The starting design was an antibody Fv set against a lipocalin-like domain-containing protein from Deefgea.

Target sequence: MSQSSKPSMLGSWQLVTGECRDDSSGEQVQYQAVQCRSLKVLSETHFSFITYQGGEFYFAAGGRYCCEGEQYTEWLDFASHPSMQNREFVFQFRIEGDLWHNTRWENGVQVEHEIWRRLDAQ

Starting design: VH: EVQLQQSGPELVRPGASMKISCKASGYILPGAKFNWVKQSHGKNLEWIGLITPSDGDTSYNQKFKGKATLTVDKSSSTAYMELLSLTSEDSAVYYCARFEQLPGYNVPFEYWGQGTTLTVSS VL: QAVVTQESALTTSPGETVTLTCRSSTGAVTISNGANWVQEKPDHLFTGLIGGTSNRIPGVPARFSGSLIGDKAALTITGAQTEDEAIYFCALVFNGVKVFGGGTKLTVL

Folding the sequences together gives this model.
């Protein structure tokens, strides 16, 4: 039986590329330029991810997620930084083949764009 | 509970050089930058520059080029600012600060050192 | 060249809402300027409040909020308390250079 891979978020995902705004400089940071690597795993109801930057541990979190229309929402029930616990983050998302595009917007301006690729189980 | 601990107050003669240290402890994001700030006359704040611990990359306020030199010891999470050719106008309180942002969530964190008082006497 | 301007002083009372502003000499403040608000209390105690224009730094009381109002960045204290008496600095970023305003002394009587 095929798994819920069509619009489903279920599975393992590897960060391909992305960018965010660095508030201290006002510049865009390209994740590849800082050697950002991340693995995200989703069950039917929960997510977890671990991120390394420059070969060193950077950040990890896990918790509940839901998808509603074009919105992907994460609740960080656990996080490696204590101040991030219990926070909610909302992304606009779309899945295009094996690619998952996530964007986050603040005040009408895109502040982050992530692209994840689904990993085959073997 | 990131903490920034700066070296103690200094009394120096005109023409001397002085190095101020800033040691970061606690949970520290690898990509975060050490910023340096001068406070004159008990109120006015001037940004001096920043240094990125991962690659040692620096950015300076043009006013402080030639006056300040920023370095970092990544293994000890300690940033340094050397002030050259001191004059009475360099008498001030100097702060290190970290402005951090977690990737993917654009959540700011901000930490300030306790300040280092520099007095240049004649 | 950018100059960042704040009110030099404001007075409020406990329970009142007060708004501090942050103006740029180069034009309207936008989110690209990454407005940052910092509180200074006696003995050089600096505490960050807001980064990225509107994002409250974790641990900062909910009465503090940041926004853009017209052409300026703004810090709003909803229901001011006596411990909010302090100097408040804003900082804006221009082409990678951080520029502080002159600070607003807030008195809460």
């Amino acid at each position: 039986m095929s798994q819920s891979s069509k619009p489903s978020m279920l599975g393992s995902w590897q960060l391909v590329t992305g960018e965010c705004r660095d508030d201290s400089s006002g510049e865009q940071v390209q994740y590849q330029a800082v050697q950002c690597r991340s693995l995200k795993v989703l069950s039917e109801t929960h997510f977890s991810f671990i991120t390394y930057q420059g070969g060193e541990f950077y950040f990890a979190a896990g918790g509940r997620y839901c998808c509603e229309g074009e919105q992907y929402t994460e609740w960080l029930d656990f996080a490696s930084h204590p101040s991030m616990q219990n926070r909610e983050f909302v992304f606009q998302f779309r899945i295009e083949g094996d690619l998952w595009h996530n964007t986050r917007w603040e005040n009408g301006v895109q502040v982050e764009h992530e692209i994840w690729r689904r990993l085959d189980a073997q | 509970e990131v903490q920034l601990q700066q070296s103690g107050p200094e009394l120096v003669r005109p023409g001397a050089s002085m190095k101020i240290s800033c040691k970061a402890s606690g949970y520290i994001l690898p990509g975060a930058k050490f910023n340096w700030v001068k406070q004159s006359h008990g109120k006015n704040l001037e940004w001096i520059g920043l240094i990125t611990p991962s690659d040692g990359d620096t950015s300076y306020n043009q006013k402080f080029k030639g006056k300040a030199t920023l370095t970092v010891d990544k293994s000890s999470s300690t940033a340094y600012m050397e002030l050259l050719s001191l004059t009475s106008e360099d008498s001030a309180v100097y702060y290190c600060a970290r402005f951090e942002q977690l990737p993917g969530y654009n959540v700011p964190f901000e930490y300030w050192g306790q300040g280092t008082t520099l007095t240049v006497s004649s | 060249q950018a100059v960042v301007t704040q009110e030099s002083a404001l007075t409020t009372s406990p329970g009142e809402t007060v708004t501090l502003t942050c103006r740029s000499s180069t034009g309207a403040v936008t989110i690209s300027n990454g407005a940052n608000w910092v509180q200074e209390k006696p003995d050089h105690l600096f505490t960050g409040l807001i980064g990225g224009t509107s994002n409250r730094i974790p641990g900062v009381p909910a009465r503090f909020s940041g926004s853009l109002i017209g052409d300026k960045a703004a810090l709003t204290i909803t229901g001011a308390q006596t411990e909010d008496e302090a100097i408040y600095f804003c900082a804006l970023v221009f082409n990678g250079v951080k520029v502080f305003g002159g600070g607003t002394k807030l008195t809460v009587l």

Numbering runs sequentially along each chain, not by an antibody scheme. All structures and binding changes here were computed by a predictive model, not measured.

The heavy-chain CDR-H3 loop made most of the contacts, lying against the target's strands and nearby M84. Heavy-chain CDR-H1 met target Y58, S80 and H81, and the light chain touched the margins.

## Mutant 1: light-chain V93->T

Once V93->T was introduced in CDR-L3, the predicted interaction persisted essentially unaltered. Threonine, similar in shape to valine, kept the contact with target S25 and added a hydrogen bond to the backbone of target S24. Heavy-chain contacts with target Y31 and E112 slipped, and the change was not kept.

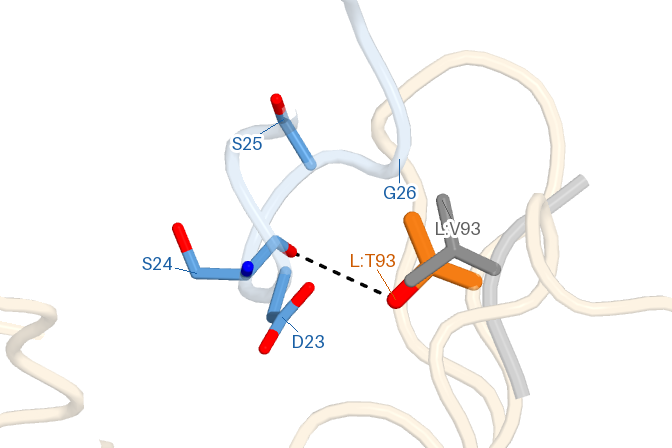
Light-chain V93->T beside target S24 and S25, with the old side chain gray, the new one orange and target residues blue. In every panel, a dashed line is a polar contact in that particular model; only those that persist from model to model count as bonds in the text.

## Mutant 2: heavy-chain G104->A and F109->Y

According to the structural model, G104->A with F109->Y left binding about the same. Alanine lost glycine's backbone hydrogen bonds to target Y31 and E112, while tyrosine traded contact with target M84 for a hydrogen bond to target S83. These CDR-H3 changes may have offset each other, and neither was kept.

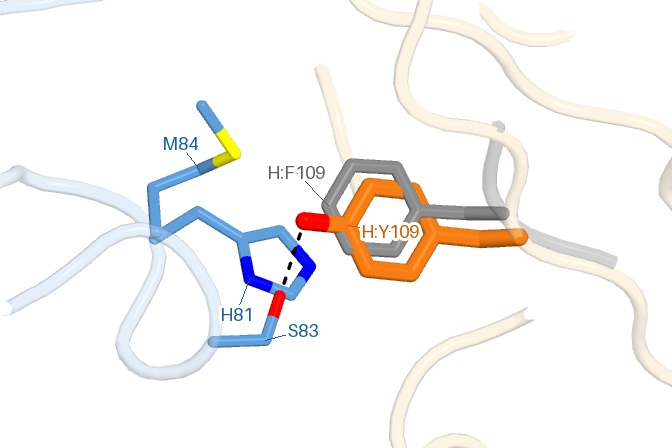
Heavy-chain F109->Y with target H81, S83 and M84.

## Mutant 3: light-chain G52->H

The G52->H mutant lost predicted strength against the best design so far, still the starting one. This CDR-L2 glycine had only grazed target D23. The mutant could not be placed reliably, so crowding by the ring is only a guess.

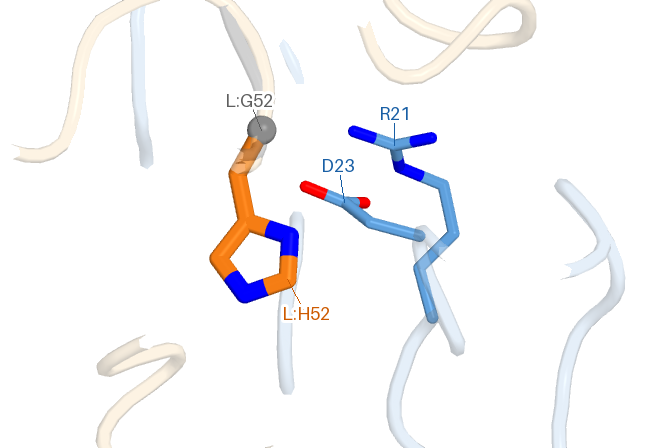
Light-chain G52->H near target R21 and D23.

## Mutant 4: heavy-chain Y105->N

With Y105->N swapped in, the design ended up a far weaker predicted binder. This CDR-H3 tyrosine had nestled among target F49, L76, M84, F89 and F91 and hydrogen-bonded to target E74. No dependable structure emerged, but small, polar asparagine would be expected to fill that greasy pocket poorly.

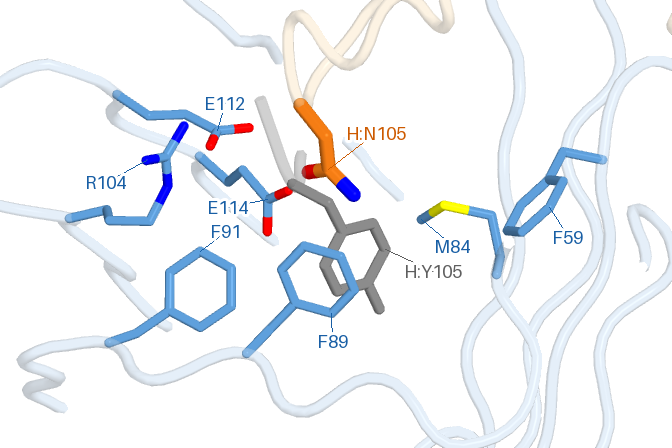
Heavy-chain Y105->N among target F59, M84, F89 and F91.

## Mutant 5: heavy-chain Y105->F

Once Y105->F was introduced, the design became a weaker binder in the model. Phenylalanine keeps the ring but lacks the hydroxyl that could bond to target E74. Its placement was uncertain, but the result suggests that a ring alone was not enough.

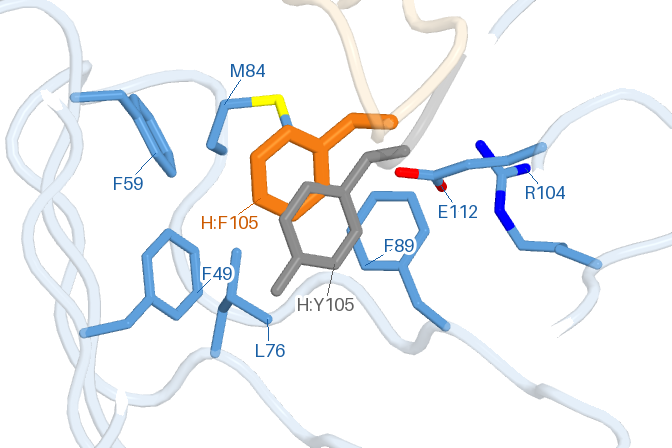
Heavy-chain Y105->F with target F49, L76, M84 and F89.

## Mutant 6: light-chain S54->I

Swapped into the best design so far, S54->I did not appreciably alter predicted binding. In CDR-L2, isoleucine rested against target N107, which serine had merely brushed. Heavy-chain contacts were both gained and lost, and the serine stayed.

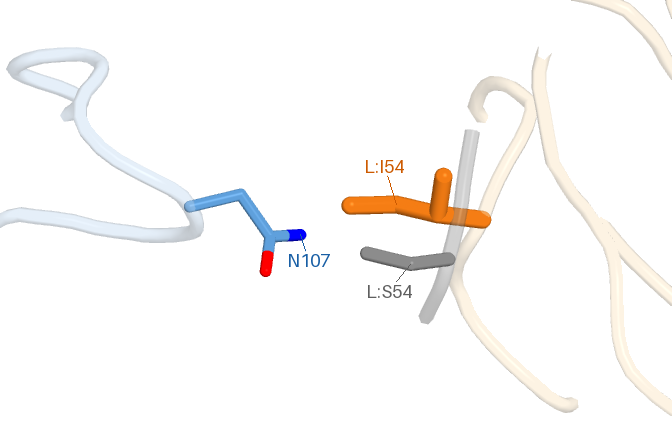
Light-chain S54->I next to target N107.

## Mutant 7: heavy-chain V107->A and Y111->P

Once V107->A and Y111->P were introduced in CDR-H3, the modelled interaction weakened sharply. Valine had leaned on target M84 and F89, while tyrosine had skimmed target H81. Alanine offers less hydrophobic surface and proline restricts the backbone, but with no trustworthy structure and both changes made together, the cause remained open.

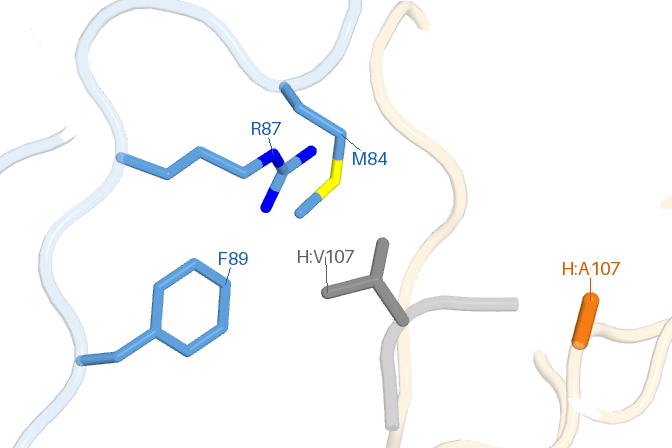
Heavy-chain V107->A, laid onto the earlier design's pose, with target M84, R87 and F89.

## Mutant 8: heavy-chain P103->L

According to the structural model, P103->L greatly increased binding. Proline had touched target Y31 and Y58. Leucine kept both, reached target C20 and V29, and made a backbone hydrogen bond to target Y58. Its longer side chain probably covered this hydrophobic patch better, and unlike proline it has a backbone NH to donate. Although heavy-chain Y105 lost its bond to target E74, this became the best design so far.

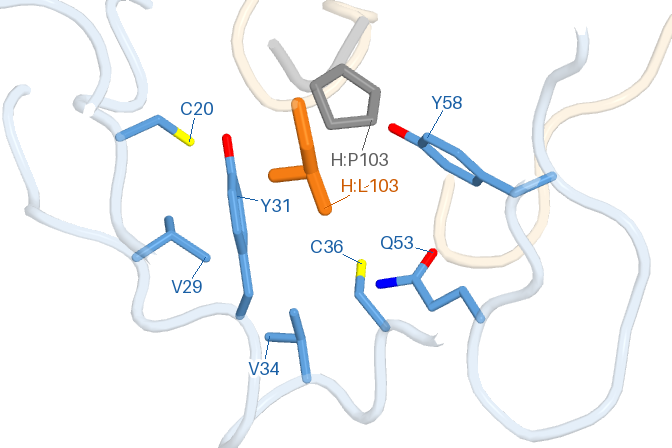
Heavy-chain P103->L with target C20, V29, Y31 and Y58.

## Mutant 9: heavy-chain P30->Q and Y105->E

The mutant carrying P30->Q and Y105->E lost predicted strength against the best design so far. In CDR-H1, glutamine kept proline's contacts with target E56 and Y58 and added target Q53. Glutamate lost tyrosine's contact with target F59 and put a charge beside target M84 and F89. That charge is the likelier cause, though it was not tested alone.

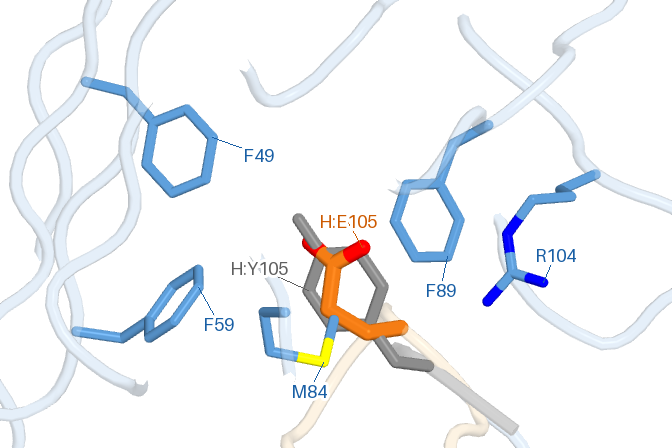
Heavy-chain Y105->E among target F49, F59, M84 and F89.

## Mutant 10: light-chain V93->T

With V93->T swapped in again, now alongside heavy-chain L103, the design was predicted to bind much like the best design so far. Valine lay at the fringe of target S24 and S25, and threonine only grazed S24. The change was again left out.

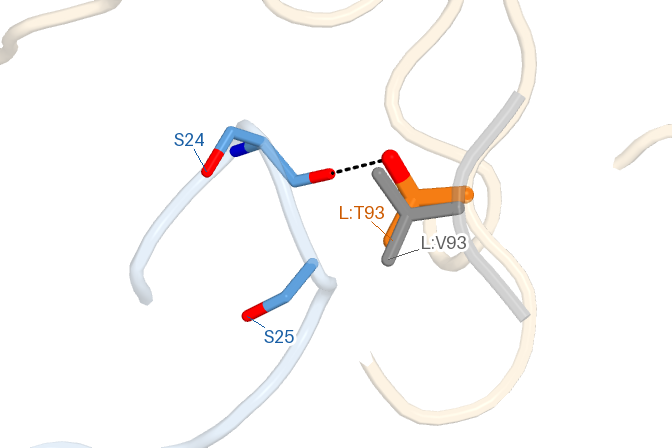
Light-chain V93->T near target S24 and S25.

## Mutant 11: heavy-chain P30->V

Once P30->V was introduced, the design became neither a tighter nor a weaker predicted binder. Valine held on to target E56 but let go of target Y58, suggesting that this particular contact mattered little. Proline was retained.

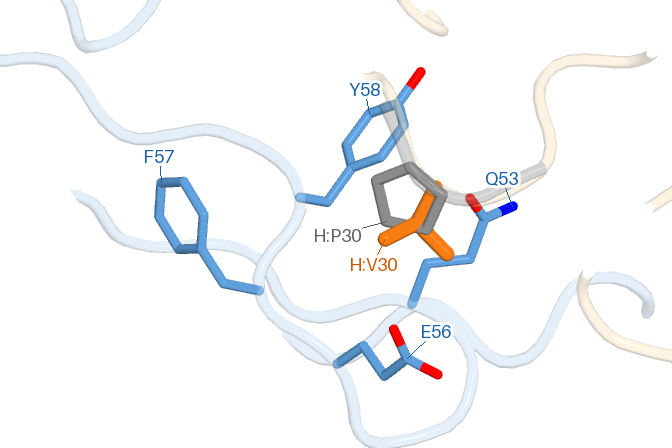
Heavy-chain P30->V with target E56 and Y58.

## Mutant 12: heavy-chain Y105->V

Swapped into the best design so far, Y105->V impaired predicted binding. Valine still touched target M84 and F89 but no longer reached target F59. Being hydrophobic was apparently insufficient without tyrosine's length and polar tip.

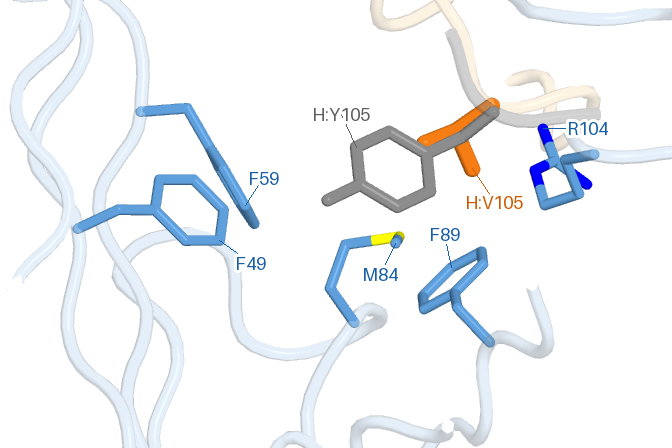
Heavy-chain Y105->V with target F59, M84 and F89.

## Mutant 13: heavy-chain G104->H

Once G104->H was introduced, the computed interaction strengthened. Glycine had offered only a backbone hydrogen bond to target R104. Histidine lay against target F49, T51, Y58 and F59 and hydrogen-bonded to T51, while heavy-chain Y105 regained target E74, L76 and F91. A polar ring plausibly filled space among the aromatics that glycine, and the earlier alanine, could not reach. This became the best design so far.

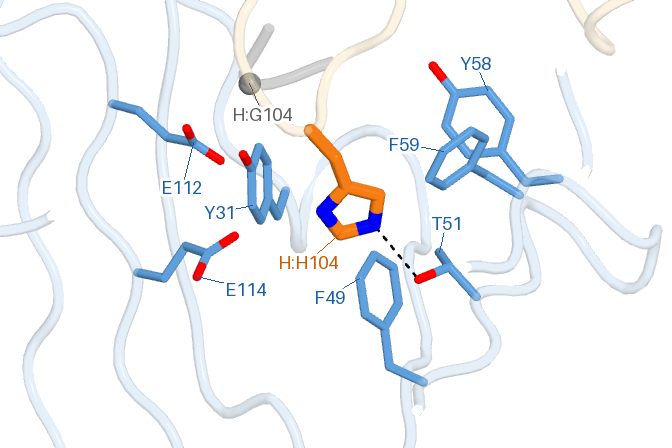
Heavy-chain G104->H among target F49, T51, Y58 and F59.

## Mutant 14: heavy-chain Y27->M and light-chain A35->L

According to the structural model, Y27->M with A35->L increased binding. In CDR-H1, methionine gave up tyrosine's hydrogen bonds to target Y58 and S80 and touched only S80. In CDR-L1, leucine just reached target D23, whereas alanine had made no lasting contact.

These contacts do not explain the gain. CDR-H3 may have settled differently, since heavy-chain F99, Q101 and N106 made new contacts with target S24, D23 and C20, respectively. Neither change could be credited alone, and both were carried forward into the best design so far.

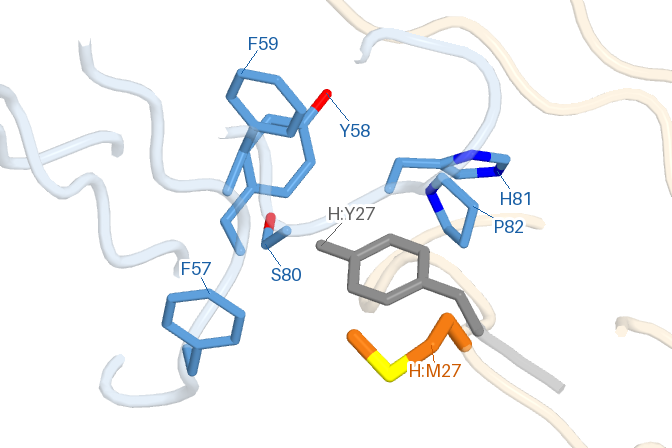
Heavy-chain Y27->M with target F57, Y58, S80 and H81.

## Mutant 15: heavy-chain V107->Y

The V107->Y mutant lost a great deal of predicted strength against the best design so far. Valine had touched target M84, and tyrosine added target F89 and a hydrogen bond to target R87. The extra contacts do not account for the loss, though the bulky ring may have strained the loop's fit.

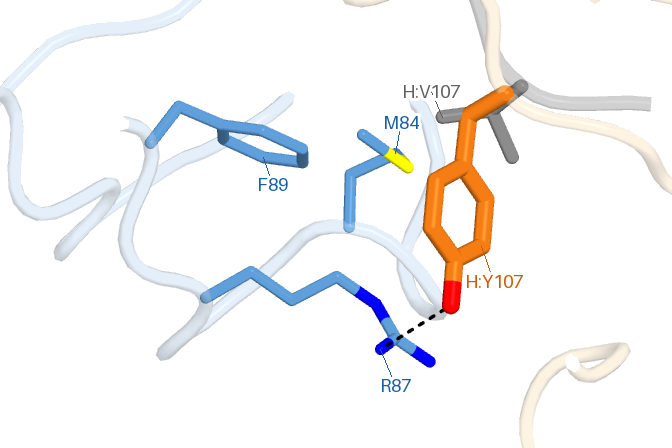
Heavy-chain V107->Y with target M84, R87 and F89.

## Mutant 16: light-chain G52->R

With G52->R swapped in, the design ended up a weaker predicted binder. Where glycine had skirted target D23, arginine formed salt bridges with target D23 and E106. It also came close to the positive target R104, and heavy-chain Q101 lost a hydrogen bond to target D23. Since histidine also fared worse here, bulk may matter as well as charge.

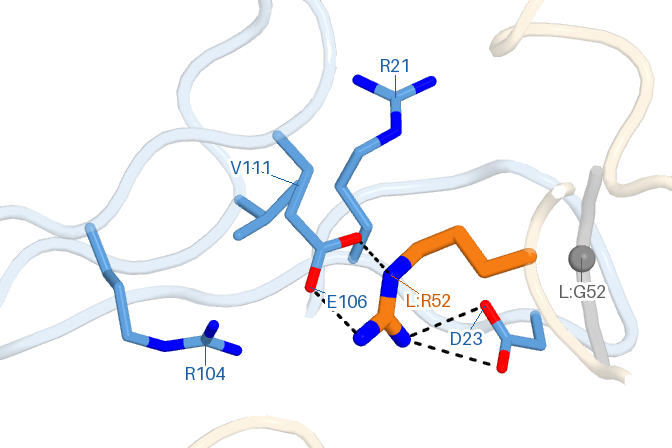
Light-chain G52->R with target D23, R104 and E106.

## Mutant 17: heavy-chain P30->H and Y111->S

Once P30->H and Y111->S were introduced, the design became a weaker binder in the model. Histidine hydrogen-bonded to target E56 but lost target Y58, and serine lost tyrosine's hydrogen bond to target H81. Valine at heavy-chain 30 had shed the same Y58 contact harmlessly, which points toward the serine without isolating it.

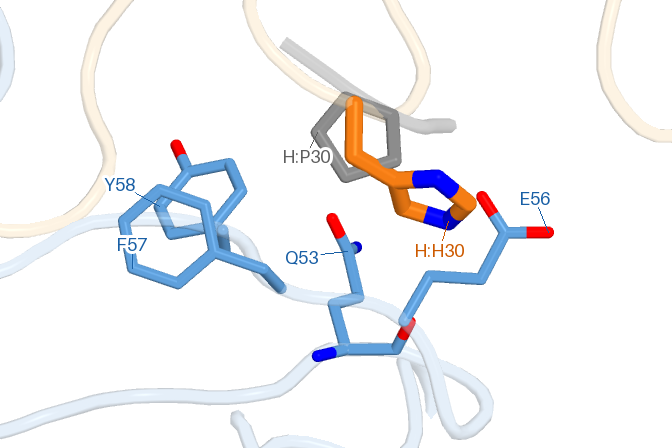
Heavy-chain P30->H with target E56 and Y58.

## What the predictions favor

The best design overall was mutant 14, predicted to bind far better than the start, with a confidently modelled interface. It carried heavy-chain Y27->M, P103->L and G104->H, and light-chain A35->L.

Final design: VH: EVQLQQSGPELVRPGASMKISCKASGMILPGAKFNWVKQSHGKNLEWIGLITPSDGDTSYNQKFKGKATLTVDKSSSTAYMELLSLTSEDSAVYYCARFEQLLHYNVPFEYWGQGTTLTVSS VL: QAVVTQESALTTSPGETVTLTCRSSTGAVTISNGLNWVQEKPDHLFTGLIGGTSNRIPGVPARFSGSLIGDKAALTITGAQTEDEAIYFCALVFNGVKVFGGGTKLTVL

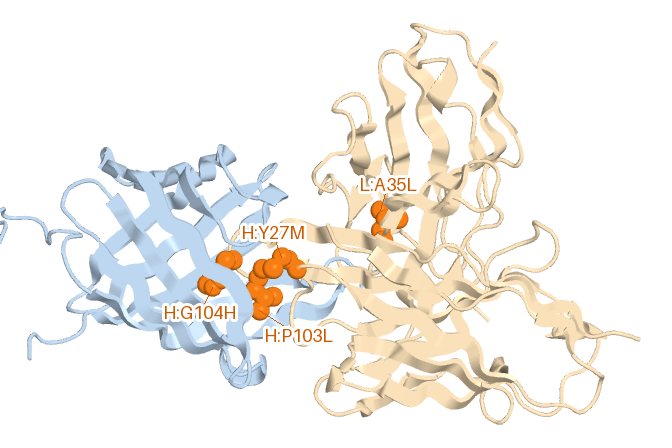
The final complex, with the target pale blue, the binder pale orange and side chains that differ from the start as orange spheres.

For this target, the predictions favor an interface carried by heavy-chain CDR-H3. Heavy-chain 103 suits a hydrophobic side chain such as leucine, reaching target C20, V29 and Y31. Heavy-chain 104 suits a polar ring such as histidine, lying among target F49 and Y58 and bonding to T51. Heavy-chain 105 wants tyrosine, with its ring in the pocket around target M84, F89 and F91 and its hydroxyl toward E74. Compact valine is favored at heavy-chain 107, and heavy-chain M27 and light-chain L35 are supported only as a pair.

The predictions argue against replacing heavy-chain Y105, putting a large ring at heavy-chain 107, or adding bulk at light-chain 52. Heavy-chain Y111 is safest kept, though it was never changed alone. The substitutions tried singly at heavy-chain 30 and light-chain 54 and 93 made little difference. Filling the target's hydrophobic and aromatic patches from CDR-H3 was more productive in the model than adding hydrogen bonds or salt bridges at the rim.